Editing a minibinder against a Rhizobium ClpX zinc finger protein

Our target is the ClpX C4-type zinc finger protein from Rhizobium.

Target sequence: MAEFASSIDASPTDVFQDPACSFCGTSAGKCRVLIANSLRTAFVCEICAPIIASQVRDTIAQQDLQNGRKI

Starting binder sequence: SSKQHVQQIIAAFRALAKQSPEELKATVADMRKDMSKEEAIDWLEAEKTAITKLAKRILDEIEDEGGLREELKEAESAHLAHIDKKIDLVRAS

In silico complex, binder last:
């Protein structure tokens, strides 16, 4: 869904807009750490990073469980 | 809108809280492949801290509209309780 893109006040088409966490929307000035991918098209803050890491681990474990079911 | 953004975060908290007992065990088993009990507990405690911080950041910035603040607190509580179940399983592992 495009709900995050539609709810962001800053235009998503602006070149080099003020960066914000791509996951929670918190602006760079309010984040302690904001890490970008190499292309600087996505950003993650210090709060969202561990939440995302746990979601990735859970997702992999669920996929592995489902693959074992398929046999 | 700020209401729509908060609703998305509530949905994320609820999604992160959903796991069957089988999935919970699989997640813990996967963690223990790479982590000691202490490391796995530290990981899960850091996740709880991050969830609490995110919820607080949102609550400090939103108006209560249609019970939205209560809905966020309920979603947060459910996710934290789910992580506690993982911690219990790690300790038993």
């Amino acid at each position: 869904m495009a709900e995050f893109a539609s709810s962001i006040d800053a235009s998503p088409t602006d070149v080099f807009q003020d960066p914000a966490c791509s996951f929670c929307g918190t602006s760079a000035g309010k984040c302690r750490v904001l890490i970008a991918n190499s292309l600087r098209t996505a950003f993650v803050c210090e709060i969202c990073a561990p939440i995302i890491a746990s979601q990735v681990r859970d997702t992999i474990a669920q996929q592995d469980l489902q693959n074992g079911r398929k046999i | 809108s700020s209401k729509q953004h908060v609703q998305q975060i509530i949905a994320a908290f609820r999604a992160l809280a959903k796991q069957s007992p089988e999935e919970l065990k699989a997640t813990v088993a996967d963690m223990r492949k790479d982590m000691s009990k202490e490391e796995a507990i530290d990981w899960l405690e850091a996740e709880k801290t991050a969830i609490t911080k995110l919820a607080k950041r949102i609550l400090d910035e939103i108006e209560d509209e249609g019970g939205l603040r209560e809905e966020l607190k309920e979603a947060e509580s459910a996710h934290l309780a789910h992580i506690d179940k993982k911690i219990d399983l790690v300790r038993a592992s």

Every structure and effect we discuss is predicted by a model, and none has been checked at the bench.

Our first mutant changes the binder from E to R at position 22, A to D at position 50 and E to R at position 61. Affinity is expected to stay about the same. Binder R22 settles against target L65, and D50 touches target I51 as the alanine did. Position 61 trades a salt bridge with target K30 for a hydrogen bond to the backbone of target C24. Gains and losses may cancel, and the starting design remains the current lead.

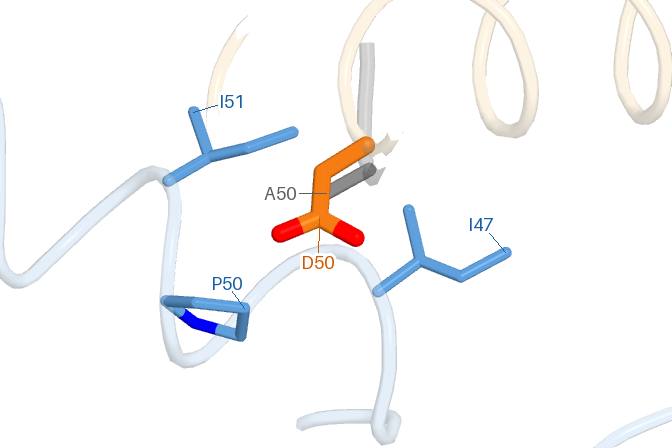
Here is A to D at position 50, with the old side chain gray, the new one orange, and target I47, P50 and I51 blue. The close-ups each come from a single predicted structure, whose polar contacts are dashed; some don't hold up in repeat predictions, and the text doesn't count them.

Next come L to I at position 16 and L to A at position 54, which together are expected to reduce affinity. In the current lead, L16 rests on target Q55, while L54 covers target C24, I47 and I51. The mutant cannot be placed reliably, so we can only infer that alanine is too short to cover that hydrophobic patch.

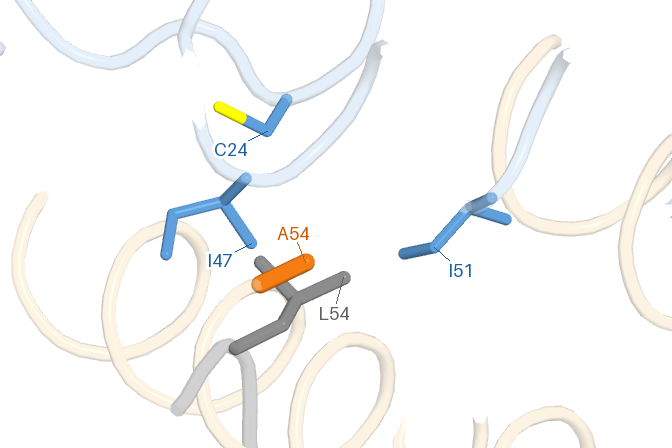
We see L to A at position 54 beside target C24, I47 and I51.

With E to R at position 23 and R to K at position 57, we again expect reduced affinity. Binder E23 normally touches target Q62, and binder R57 lies along target T26 and I47 while pairing with target E46. Lysine keeps the charge but lacks arginine's broad, flat tip. That could matter, although the mutant's binding arrangement is uncertain.

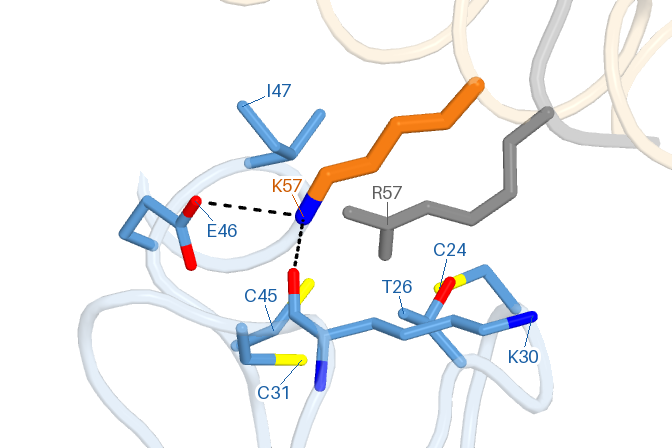
This is R to K at position 57, near target T26, E46 and I47.

What about Q to Y at position 19 with K to Y at position 86? The pair is expected to reduce affinity. Binder Q19 only grazes target D58, but K86 forms a salt bridge with it, which a neutral tyrosine cannot do. That loss is a plausible cause, though no dependable structure supports it.

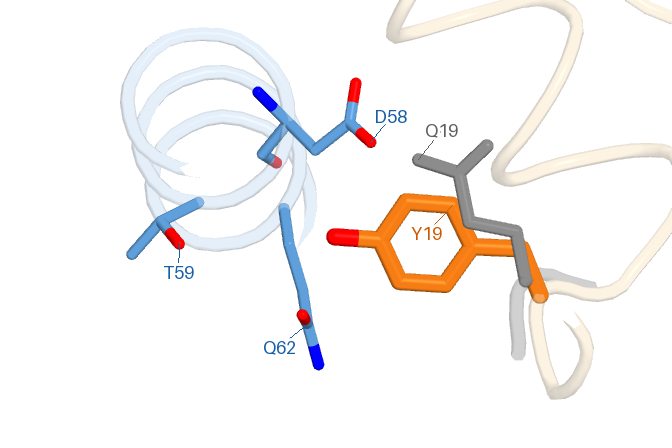
Q to Y at position 19 is overlaid on the earlier pose, beside target D58, T59 and Q62.

Now we take E to R at position 23 with R to T at position 57. Predicted affinity falls. Threonine is short and uncharged, so it could not reproduce the salt bridge to target E46. The new contacts are unresolved, and because this mutant shares R23 with the lysine mutant, that edit could be hurting both.

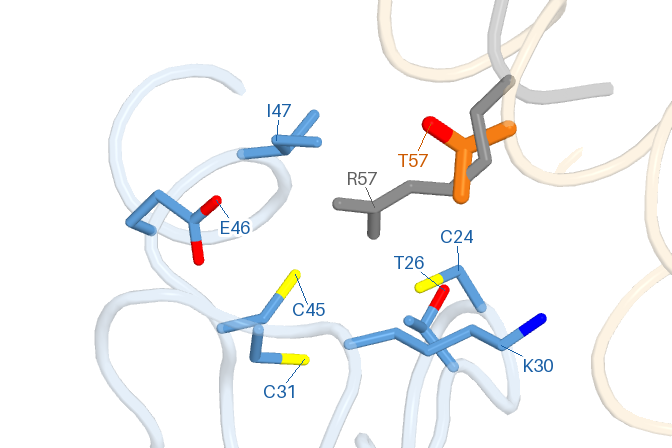
R to T at position 57 appears with target T26, E46 and I47.

Combining T to N at position 27 with K to Y at position 86 is also expected to reduce affinity. Both original binder residues meet target D58, T27 through packing and K86 through charge. We get no trustworthy pose. Both mutants carrying Y86 fare worse, which suggests that the lysine matters without isolating its role.

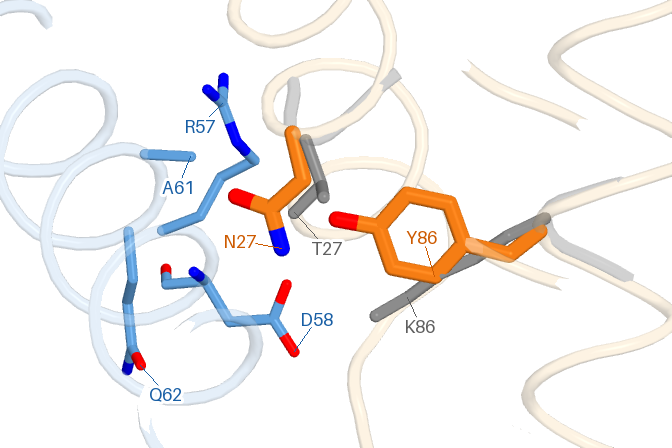
T to N at position 27 and K to Y at position 86 are laid onto the earlier pose, near target R57, D58, A61 and Q62.

The next mutant has Q to K at position 19 and D to F at position 30, and it is expected to enhance affinity. On the binder's second helix, D30 had a salt bridge with target R57 but also sat near the like charge of target D64. F30 instead lies against target R57, I60 and A61. Swapping repulsion for nonpolar packing probably helps, even though binder W43 loses its hydrogen bond to target S54. K19 makes no lasting contact here. We carry both edits forward in the current lead.

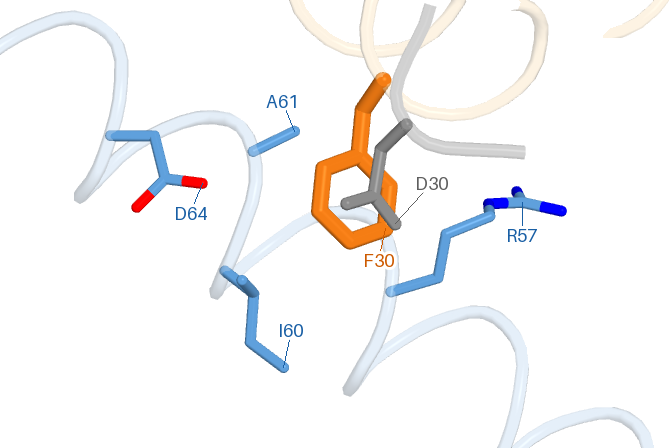
D to F at position 30 is shown among target R57, I60, A61 and D64.

From there, we try R to W at position 57 and E to Q at position 61. These are expected to reduce affinity sharply. The edits remove the binder's charged partners for target E46 and K30, and the model finds no convincing placement. Losing neighboring salt bridges while adding a bulky ring may be more than this end of the third helix tolerates.

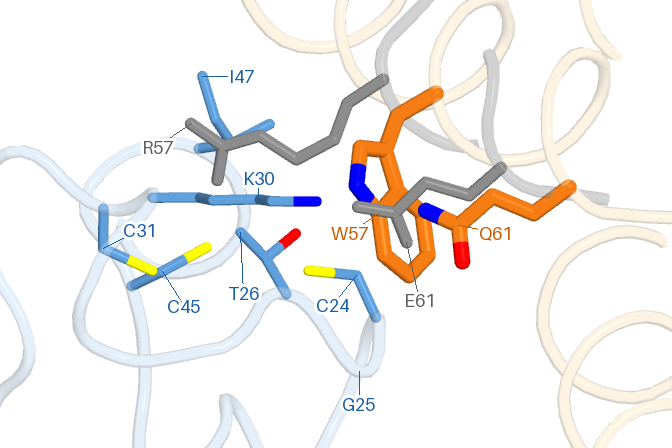
Here are R to W at position 57 and E to Q at position 61, with target T26, K30 and I47.

Another mutant brings together E to V at position 23, L to Y at position 44 and R to M at position 57. We expect reduced affinity. Binder L44 had only brushed target R57. Methionine at binder position 57 might preserve packing, but cannot form a salt bridge with target E46. With three edits and an uncertain pose, the cause stays open.

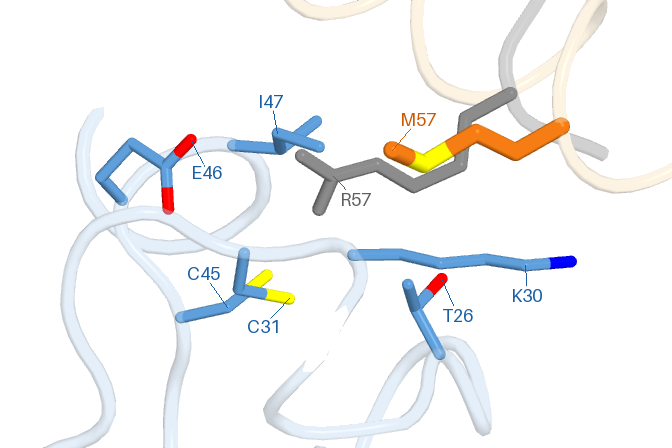
R to M at position 57 is drawn beside target T26, E46 and I47.

Now consider T to I at position 27 and W to F at position 43, a pair expected to enhance affinity. Binder I27 keeps the contact with target D58 and extends to A61. Where W43 had come to skim target R57, the smaller F43 fits against target A53, S54 and R57. Binder D34 and M35 also engage that arginine, although a few contacts elsewhere disappear. A closer fit along the target helix seems the likely benefit, and both edits join the current lead.

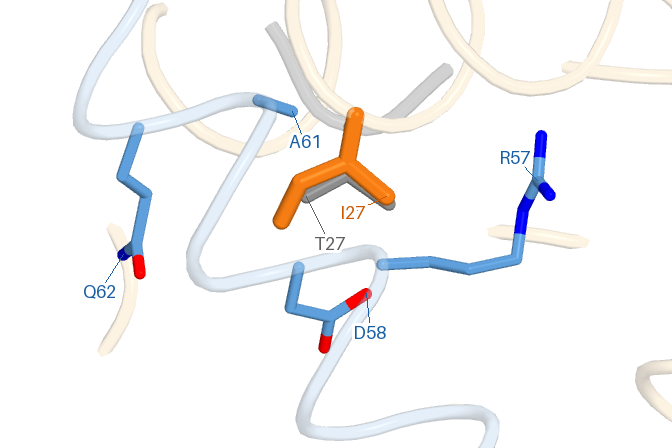
This view shows T to I at position 27 with target R57, D58, A61 and Q62.

We turn to H to F at position 5 and I to K at position 58. These too are expected to enhance affinity. Binder H5 touched target C24 and hydrogen bonded to its backbone, whereas F5 spreads across the target loop at F23, C24 and G25. Binder K58 now supplies a hydrogen bond to that backbone, from a position that had no stable contact. The edits may complement each other, and we keep both.

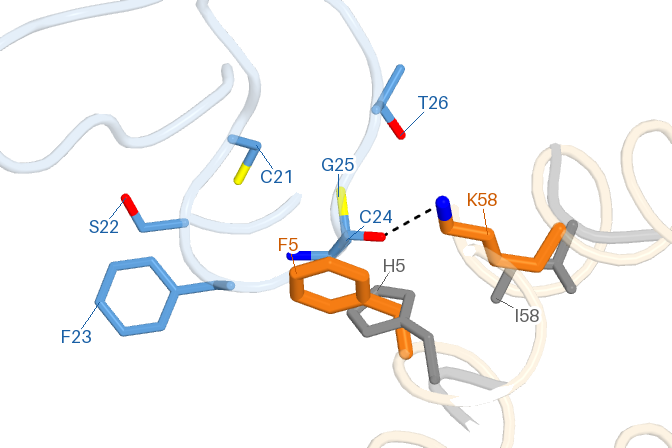
H to F at position 5 and I to K at position 58 appear by target F23, C24 and G25.

For L to W at position 54 with K to M at position 58, a large reduction in affinity is expected. Binder W54 still touches target I47 and I51 but exchanges C24 for C48, and M58 loses the backbone hydrogen bond. The binder shifts, taking its F5 away from target C24 and G25. Tryptophan may be too large where alanine was perhaps too small, though neither is tested alone.

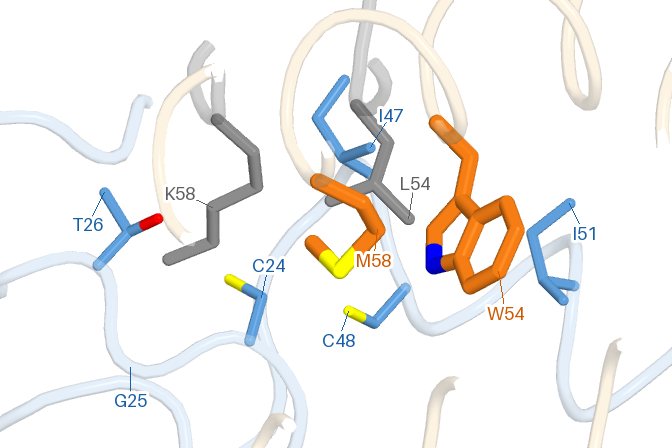
We see L to W at position 54 and K to M at position 58, near target C24, I47, C48 and I51.

Next we have A to F at position 12, L to N at position 16 and I to A at position 51. Together they are expected to enhance affinity. Binder F12 reaches target I51 and Q55, which the alanine did not steadily touch, while binder N16 and A51 largely withdraw from them. Binder K19 also gains a salt bridge with target D58. Perhaps the other edits make room for the ring. All three enter the current lead.

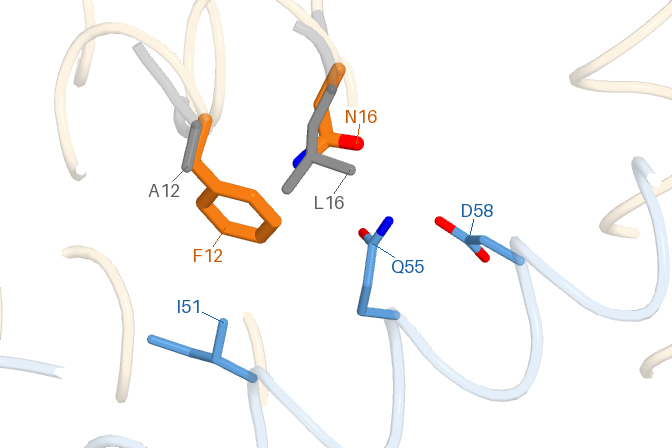
A to F at position 12 and L to N at position 16 are shown with target I51, Q55 and D58.

Changing F to Q at position 5 and E to G at position 23 is expected to reduce affinity. Of the ring's contacts on the target loop, Q5 retains only G25. Glycine gives up the hydrogen bond that E23 now makes to target Q62, and may also loosen the binder's second helix.

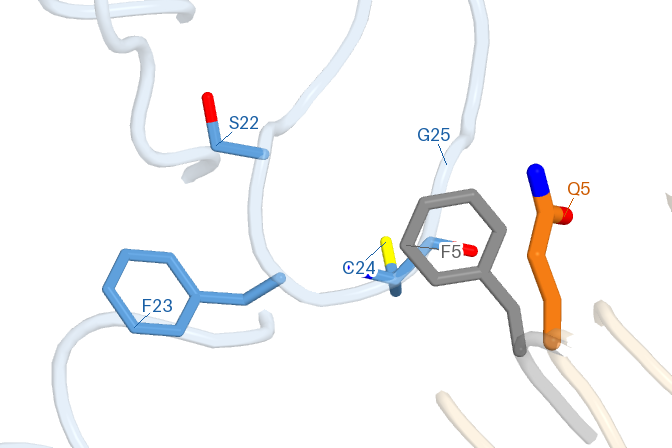
Here is F to Q at position 5, beside target S22, F23, C24 and G25.

Then come E to P at position 22 and R to E at position 57, and expected affinity drops. Proline loses the salt bridge to target R69 and most of the contact with target L65. Binder E57 scarcely reaches target T26, K30 and I47, and carries the same charge as target E46, the arginine's former partner. Every mutant replacing this arginine fares worse, although each includes other edits.

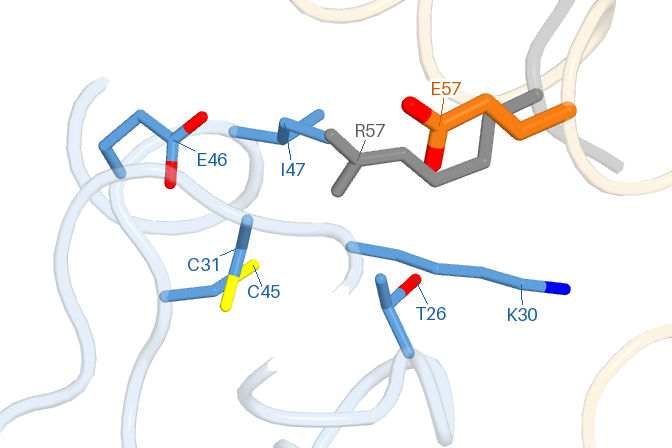
R to E at position 57 is drawn with target T26, K30, E46 and I47.

Suppose we pair F to Q at position 5 with E to R at position 47. This is expected to reduce affinity greatly. Binder Q5 hardly meets the target loop, and R47 still touches target S54 but loses the glutamate's hydrogen bond. The drop exceeds that of the other Q5 mutant, hinting that E47 is valuable.

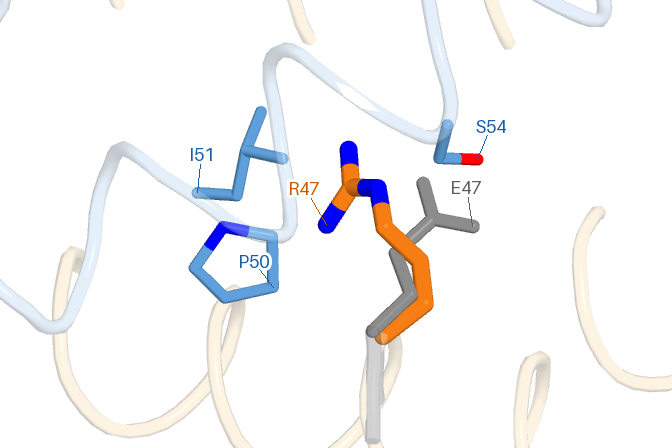
This is E to R at position 47, near target P50, I51 and S54.

With F to L at position 12 and A to L at position 50, predicted affinity is essentially unchanged. Binder L12 keeps target Q55 but lets go of target I51, while L50 adds contact with target I47. The salt bridges from binder K19 and D34 also disappear, so the added packing may merely offset losses. We stay with the current lead.

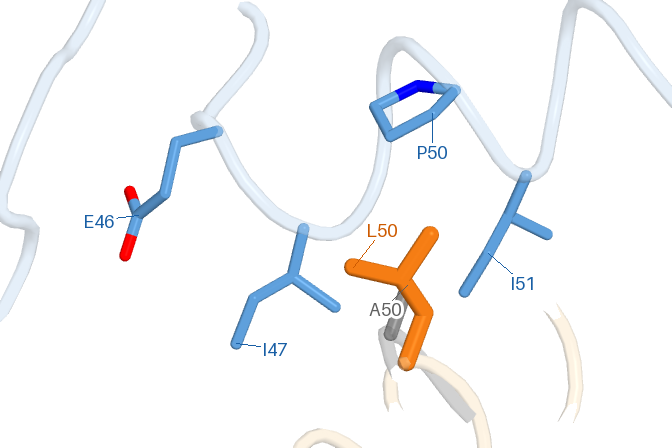
A to L at position 50 appears beside target E46, I47, P50 and I51.

We also try E to S at position 23 and A to I at position 46, which are expected to leave affinity about level. Binder S23 loses the hydrogen bond to target Q62, while I46 makes fuller contact with target P50. This may be another even trade, and neither edit is kept.

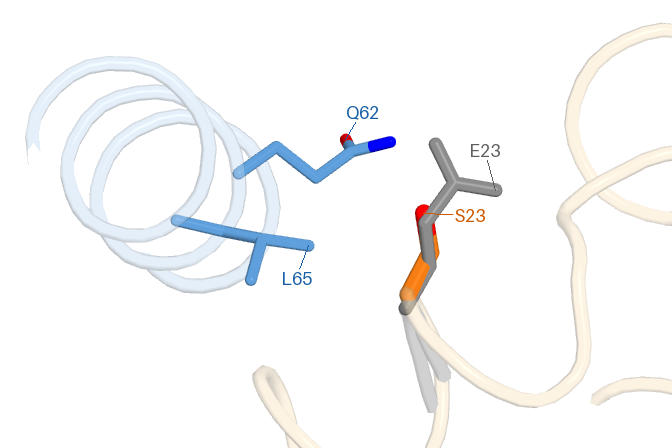
E to S at position 23 is shown with target Q62 and L65.

Our best design overall is therefore the current lead, carrying F5, F12, N16, K19, I27, F30, F43, A51 and K58. Its interface is modelled with confidence, and these edits together are expected to enhance affinity greatly over the start.

Final binder sequence: SSKQFVQQIIAFFRANAKKSPEELKAIVAFMRKDMSKEEAIDFLEAEKTAATKLAKRKLDEIEDEGGLREELKEAESAHLAHIDKKIDLVRAS

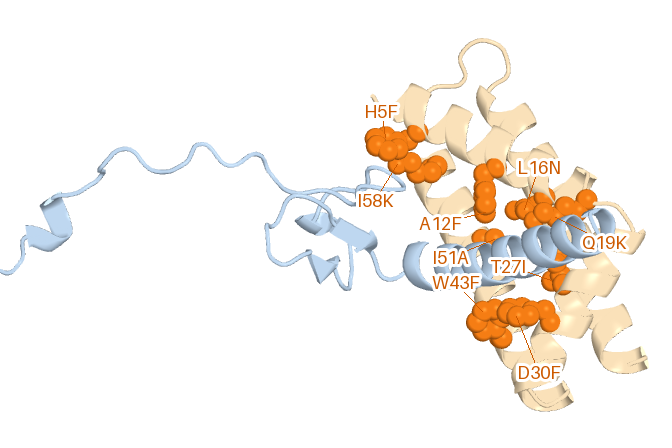
The whole final complex has the target in pale blue and the binder in pale orange, with side chains that differ from the start as orange spheres.

So what does this target want? Bearing in mind that the edits come in groups, the predictions favor broad nonpolar contact: binder F5 on the target's C24 loop, F12 on target I51 and Q55, and I27, F30 and F43 along the target helix from A53 to A61. A medium-sized leucine seems to suit binder position 54.

Around that packing, they favor matched polar partners: binder R57 for target E46, binder K19 and K86 for target D58, binder E47 for target S54, and binder K58 for the target's C24 backbone. Binder positions 23, 46 and 50 appear to allow some variation. The predictions argue against glutamine at position 5, a much smaller or larger residue at 54, and removing or reversing the binder's charges at 47, 57, 58 and 86.